Reshaping a nanobody against an archaeal TrmB domain protein

The starting design is a 122-residue nanobody that the model cannot seat on its target with any certainty. That target is an archaeal protein containing the N-terminal domain of the transcription regulator TrmB. All structures and outcomes here are computed predictions, plausible but untested by experiment.

Target sequence: MEKSVFLKEEGNTPKNRIWSFLIVHSEYDYSMKDIARFSKVGYTTLKEIWKELRLKNIVVQTRTVGKAKMFRLNLKNPVVNKFTDYYWTVVDSVVRRENNVEEQNQHGSPSIGAIPVSARHF

Starting nanobody: AVQLQASGGGFVQPGGSLRLSCAASGFTSGILFMGWFRQAPGKEREFVSYIRRIGGKTYYEDSVKGRFTISRDNSKNTVYLQMNSLRAEDTATYYCAAHVIDLDDFGLKRYWGQGTQVTVSS

Backbone model:
Amino acid sequence: MEKSVFLKEEGNTPKNRIWSFLIVHSEYDYSMKDIARFSKVGYTTLKEIWKELRLKNIVVQTRTVGKAKMFRLNLKNPVVNKFTDYYWTVVDSVVRRENNVEEQNQHGSPSIGAIPVSARHF
Amino acid sequence: AVQLQASGGGFVQPGGSLRLSCAASGFTSGILFMGWFRQAPGKEREFVSYIRRIGGKTYYEDSVKGRFTISRDNSKNTVYLQMNSLRAEDTATYYCAAHVIDLDDFGLKRYWGQGTQVTVSS
């Protein structure tokens, strides 16, 4: 199978799981505890990784809810944007191939039909 | 628990319109795509339409393009399928589907909702 999922070659590591969560949920902010829980990373491990992500401006604090600081992916960072584009390019190529569809523009034009998608390890 | 709740099916005359909706809940790893498949009696389930949650890129099966429009409301984790110019061959059980990333190997995993019946008959 093609290396259709973003991280198969680079490994299923805590940092890569955090990246995947942040990219997929880039429209919302989350607490560090929720990010750890949803990416299946131990909170102590997340705190160590978070130091780097903050230093490199990969994540930004958006607000505080009670005592919890909320974060999301920093889409103003060009490195983040390039990495995110790569992630979605890989995922979109799997969907296009599995459904036999051509790429659509962002305006939602209809495309050709497809065969039902089968789950594969990517 | 993961749930996809589909609604909006019904009986309509040829040329009529229906709007399906599907609400997702319980997804912790994040939804990459949501959309619709359909299954007519005696036939295999077939792809109808998908929408990517981030960026809103859309995909359509060829026989529905120009007639069906998929859209989303990310704040409600809900997708809609506006079905116009309905034909007898659109008669089927319509199933909502969601693709999430599998955190073990970063492949795609698909979840199905309960079907909603669409019947187009004079």

Residues are numbered sequentially along each chain, not by an antibody scheme. Every replacement is made in the nanobody, always on the best design so far, called the parent.

The first design pairs F33Q in the CDR1 loop with F106Y in CDR3, making two phenylalanine sites more polar. Neither old ring has a known partner, since the parent has no settled position. The result is inferior by the score, and its placement is too uncertain to say why.

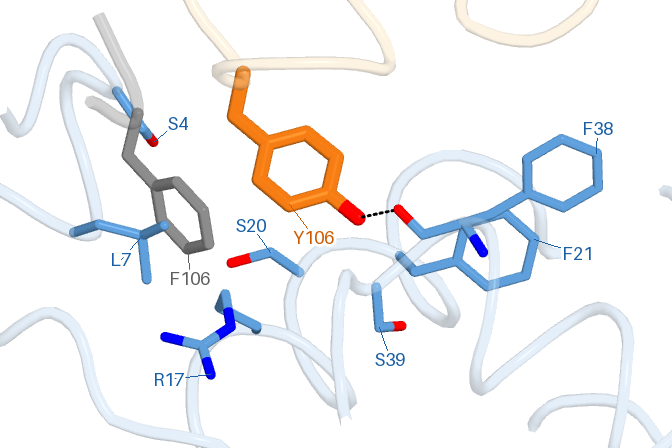
F106Y, with the old side chain gray and the new one orange, alongside target residues in blue that include Leu7, Arg17 and Phe38. Throughout, dashed lines are the polar contacts of just the one model drawn; only those that persist from model to model count as bonds in the text.

Next, H99D and F106S put an acid and a small hydroxyl into CDR3, in place of two rings with no defined contacts. By the score, this is about level with the parent, which stays. Asp99 finds no lasting partner, and Ser106 only grazes the target's Lys3, Ser4 and Leu7.

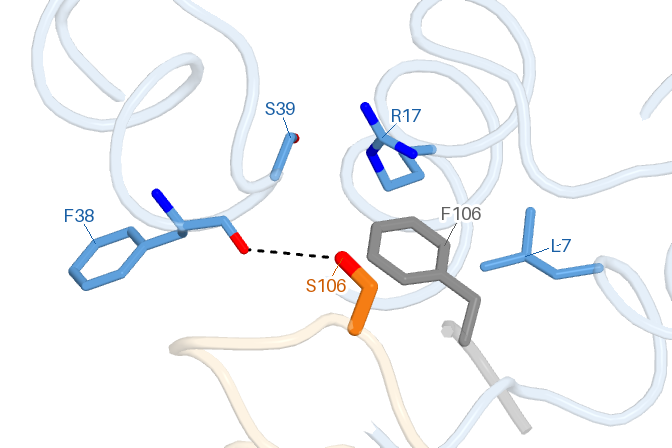
F106S, with the old binder overlaid on the new pose and target residues Leu7, Arg17, Phe38 and Ser39.

I54R adds a positive charge to CDR2, while R110Y trades one in CDR3 for an aromatic ring. What the old residues touch is unknown. This design proves inferior by the score, with no dependable interface to explain it.

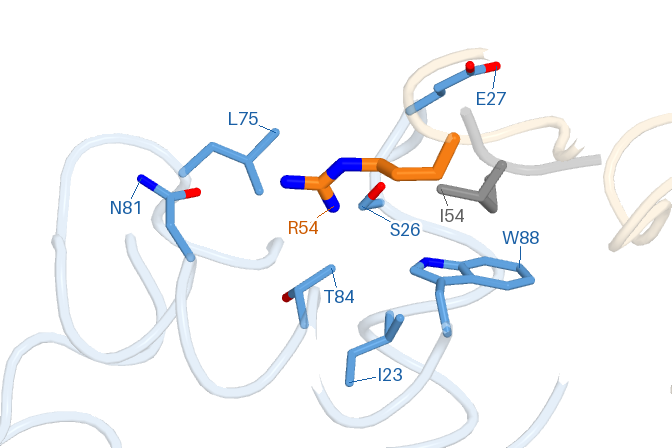
I54R, shown with target residues including Ile23, Glu27 and Trp88.

F33H, F106I and G107I exchange two phenylalanines and a flexible glycine, all without established partners, for a histidine and two branched side chains. The score marks the combination as inferior. Isoleucine restricts a backbone more than glycine does, but the placement remains unresolved and so does the cause.

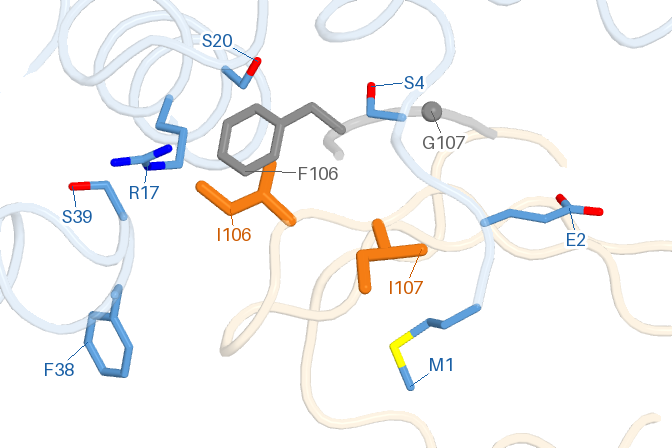
F106I and G107I, with the old binder overlaid on the new pose and target residues including Ser4, Arg17 and Phe38.

L32Y, F106N and R110F redistribute the aromatic rings, adding them at 32 and 110 and removing one at 106. Again, the old contacts are undefined. The design is inferior by the score and offers no trustworthy structure to interpret.

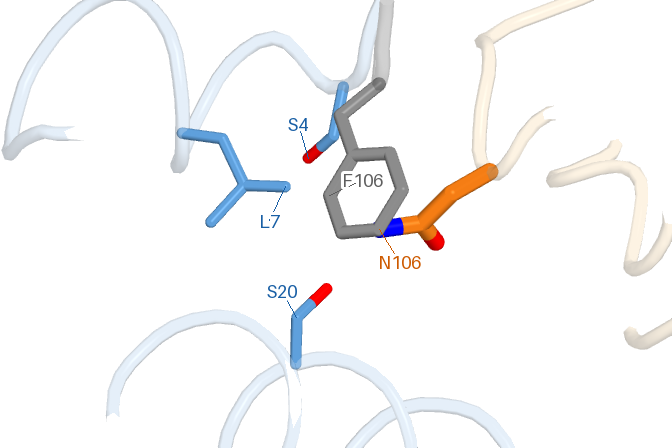
F106N, with the old binder overlaid on the new pose and target residues Ser4, Leu7 and Ser20.

L103Q and R110V make one CDR3 site polar and another hydrophobic, where neither old residue has an assignable partner. The score is essentially unchanged, the nanobody still has no clear seat, and the starting design remains the parent.

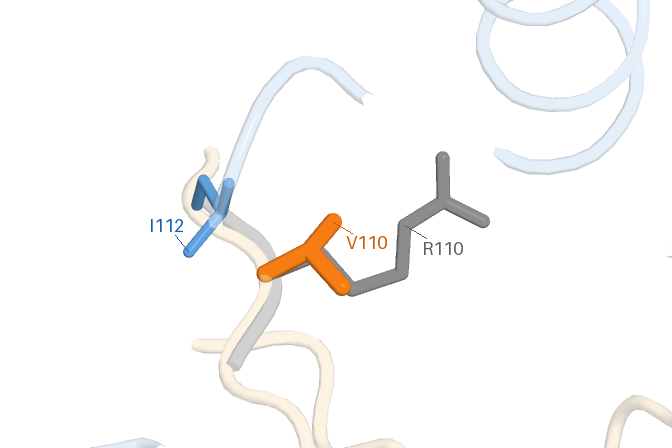
R110V, with the old binder overlaid on the new pose and target residue Ile112.

D105F and G107L add hydrophobic bulk to CDR3, replacing an aspartate and a glycine whose contacts are unknown. The design roughly ties with the parent and is set aside. Neither new side chain holds on to the target, which may be why so little changes.

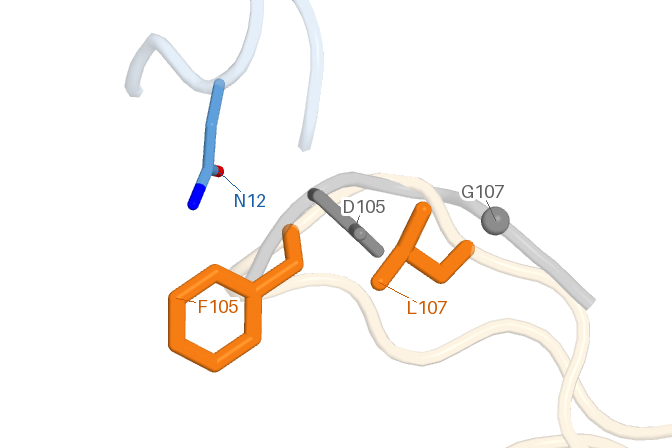
D105F and G107L, with the old binder overlaid on the new pose and target residue Asn12.

L32V and L103F alter two leucines with no identified partners, shortening one in CDR1 and making the other, in CDR3, aromatic. This design is superior by the score and becomes the parent, now with a defined position. Val32 rests against the target's Val24 and Trp88, while Phe103 lies on its Ser20, Phe21, Val24 and His25. A broad ring plausibly suits this partly hydrophobic helix face, although the two replacements arrive together and their contributions cannot be separated here.

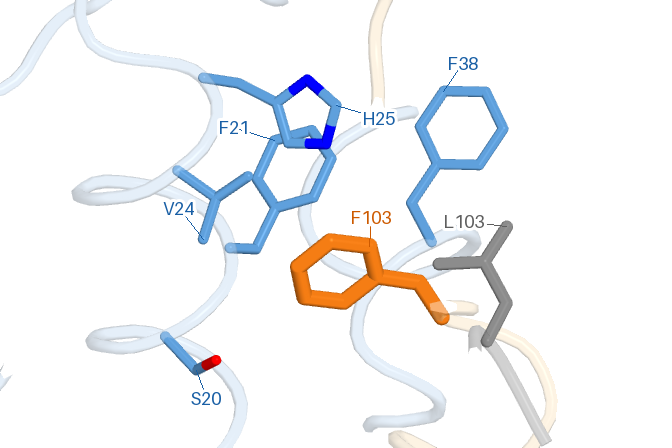
L103F, with the old binder overlaid on the new pose and target residues including Ser20, Phe21, Val24 and His25.

I54E and F106R introduce charges at two hydrophobic positions. In the parent, Ile54 touches the target's Glu27 and Trp88, and Phe106 touches its Leu7 and Arg17. The pair is inferior by the score, and the placement becomes uncertain again. Repulsion is a reasonable guess, since an acid goes in beside the target's Glu27 and a base beside its Arg17, but either or both could be responsible.

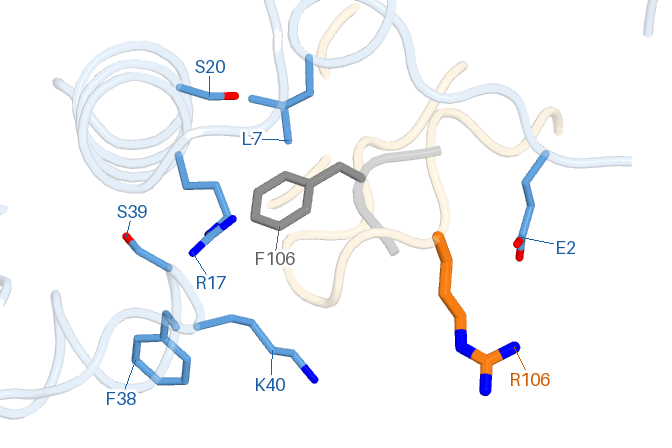
F106R, with the variant overlaid on the parent's pose and target residues including Leu7, Arg17 and Lys40.

I54Q alone puts a neutral amide where isoleucine meets the target's Glu27 and Trp88. It is comparable by the score, so the parent stays. Gln54 keeps only the contact with Trp88. The nanobody's Arg53 and Lys57 lose salt bridges to the target's Glu27 and Asp92, and Arg53 also loses a hydrogen bond to the target's Val24 backbone. In return, the nanobody's Gly55 backbone bonds to Glu27 and its Phe33 reaches the target's Val91. Gains and losses may simply cancel.

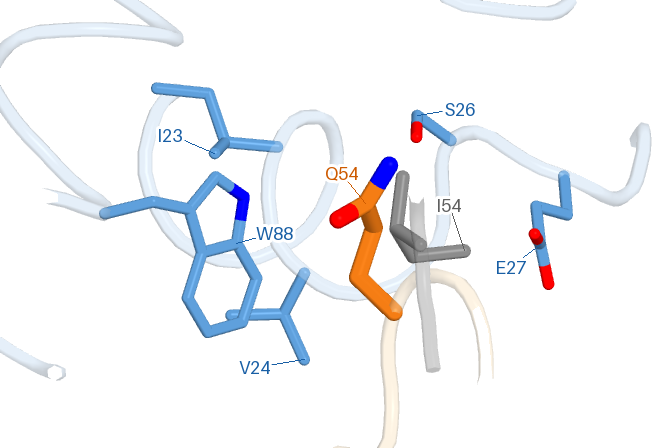
I54Q, shown with target residues including Val24, Glu27 and Trp88.

F103Y adds a hydroxyl to the ring lying on the target's Ser20, Phe21, Val24 and His25, while F106L shrinks the residue against its Leu7 and Arg17. The result is superior by the score, and both replacements carry forward. Tyr103 contacts the target's Ser20, Phe21 and Ser39, hydrogen bonds to its His25, and makes a backbone hydrogen bond to its Arg17. Leu106 keeps the old partners and adds the target's Asn16. Elsewhere, the nanobody's Phe33 meets the target's Val91, and its Asp104 backbone bonds to the target's Asn12. The loop seems to fit more closely, though neither replacement can claim that alone.

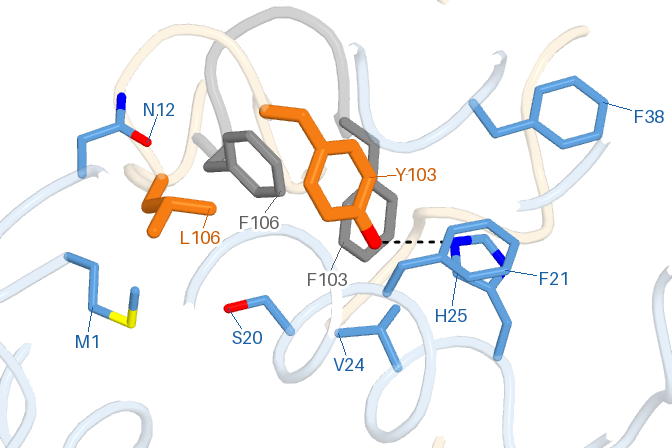
F103Y and F106L, shown with target residues including Asn12, Ser20, Phe21 and His25.

V32F, F33I and L108R come next. Val32 leans on the target's Trp88, Phe33 covers its Val91, Asp92 and Val95, and Leu108 lightly brushes its Met1, Val91, Val95 and Phe122. By the score this design is far inferior, and it loses its defined position. Rearranging bulk and adding charge along a mostly hydrophobic helix face probably spoils the fit, but no single replacement is isolated.

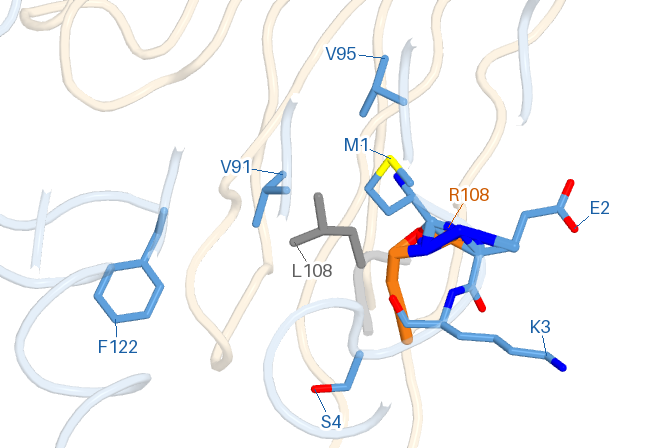
L108R, shown with target residues including Met1, Lys3, Val91 and Val95.

G107R puts a long, positive side chain on a glycine that has no persistent contact. It is superior by the score and joins the parent. Arg107 only skims the target's Glu9, but the nanobody shifts. Its Ser29 loses a backbone hydrogen bond to the target's His25, and its Lys57 no longer sits close to the target's like-charged Arg96. Relief of that repulsion may help, as the arginine's own faint contact explains little.

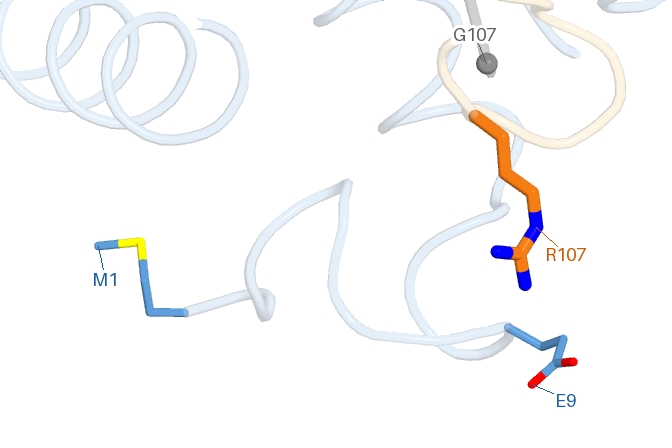
G107R, shown with target residues Met1 and Glu9.

Y103L restores the original leucine, replacing a tyrosine that contacts the target's Ser20, Phe21 and Ser39 and bonds to its Arg17 and His25. The design is inferior by the score. Leu103 reaches only Phe21, and as the nanobody moves, its Asp104 loses a backbone bond to Arg17. New contacts from Leu106 to the target's Ser4, Val5 and Phe6 do not compensate. This single replacement suggests that an aromatic ring at 103 covers the patch better than leucine can.

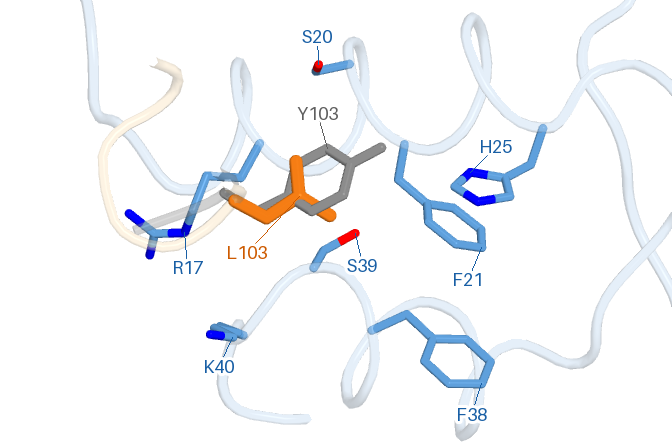
Y103L, shown with target residues including Arg17, Ser20, Phe21, His25 and Ser39.

Y103F, D104L and D105S remove a hydroxyl and two negative charges. Tyr103 has the contacts just described. Asp104 forms a salt bridge with the target's Lys40 and backbone bonds to its Asn12 and Arg17, while Asp105 scarcely reaches Asn12. The trio is superior by the score and becomes the parent. In a shifted pose, Phe103 gives up its hydrogen bonds but adds the target's Val24. Leu104 keeps the bond to Asn12 and lies against Lys40, and Ser105 remains peripheral. The nanobody's Ser29 regains its bond to the target's His25, while Phe47 loses contact with the target's Asn99 and Arg110 loses its salt bridge to the target's Glu98. Nonpolar packing, perhaps along the lysine's hydrocarbon stem, may outweigh the lost polar contacts, but the credit belongs to the set.

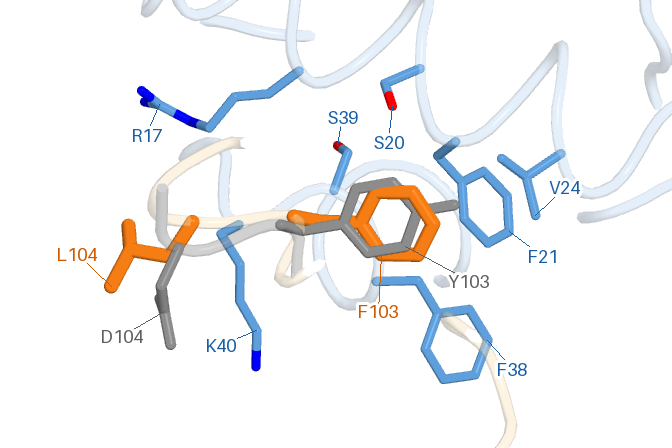
Y103F and D104L, shown with target residues including Phe21, Val24, Ser39 and Lys40.

F103Y and R107S return the hydroxyl to the ring on the target's Ser20, Phe21, Val24 and Ser39, and shorten the arginine now resting on its Ser4. The score rates this design inferior. Tyr103 recovers the bond to the target's His25 but loses Val24, and Ser107 just brushes the target's Glu2. The nanobody moves, bringing Tyr59 against the target's Asp92, while Ser29, Ile54 and Leu108 lose contacts with the target's His25, Trp88 and Val94, respectively. Tyrosine featured in an earlier improvement, so the missing arginine may matter more, although this pair cannot settle that.

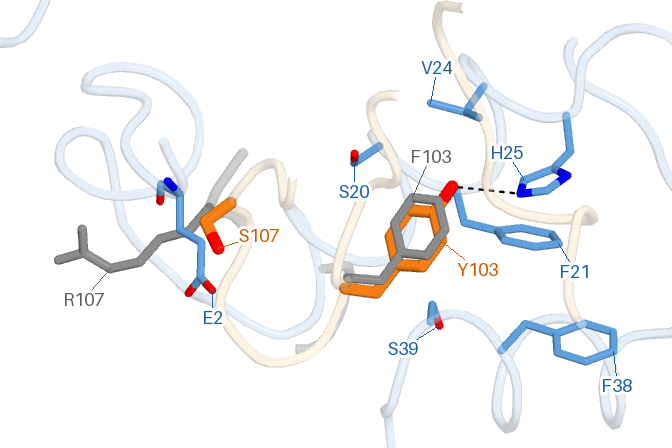
F103Y and R107S, shown with target residues including Glu2, Phe21, Val24 and His25.

The best design overall is the one produced by Y103F, D104L and D105S. Relative to the start it carries L32V, L103F, D104L, D105S, F106L and G107R. It is far superior by the score, and its interface is predicted with confidence.

Final nanobody: AVQLQASGGGFVQPGGSLRLSCAASGFTSGIVFMGWFRQAPGKEREFVSYIRRIGGKTYYEDSVKGRFTISRDNSKNTVYLQMNSLRAEDTATYYCAAHVIDFLSLRLKRYWGQGTQVTVSS

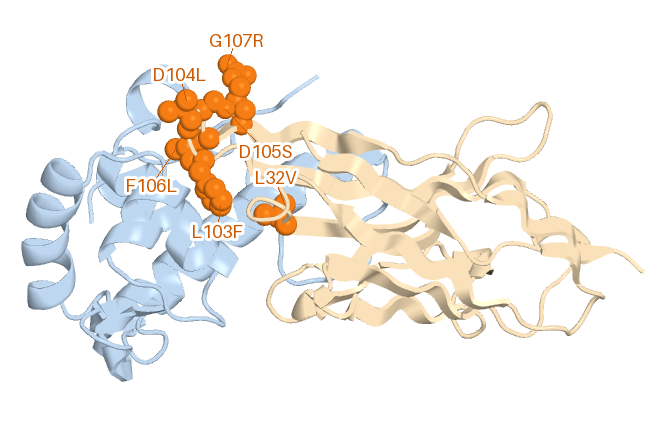
The final complex, with the target pale blue, the nanobody pale orange and the side chains that differ from the start as orange spheres.

Against this target, the predictions favor an aromatic residue at nanobody position 103, spread across the helix face around the target's Phe21. Both phenylalanine and tyrosine appear in improved designs. They also favor arginine over glycine at 107, possibly through its effect on the pose. Leucines at 104 and 106 belong to the best combination, though neither is tested alone. Leu106 and Leu108 also pair their backbones with the target's Val5 and Lys3.

A second hydrophobic surface, the target's Trp88, Val91, Val94 and Val95, is covered by the nanobody's Val32, Phe33, Ile54 and Leu108, with neutral glutamine tolerated at 54. Around it, the nanobody's Arg52 and Lys57 form salt bridges with the target's Asp92, and its framework Arg72 forms one with the target's Glu27. The predictions disfavor returning to leucine at 103, placing like charges beside the target's Glu27 and Arg17 together, and reshuffling the bulk at 32 and 33 while charging 108. What they favor is well-fitted hydrophobic side chains on both patches, with complementary charges around them.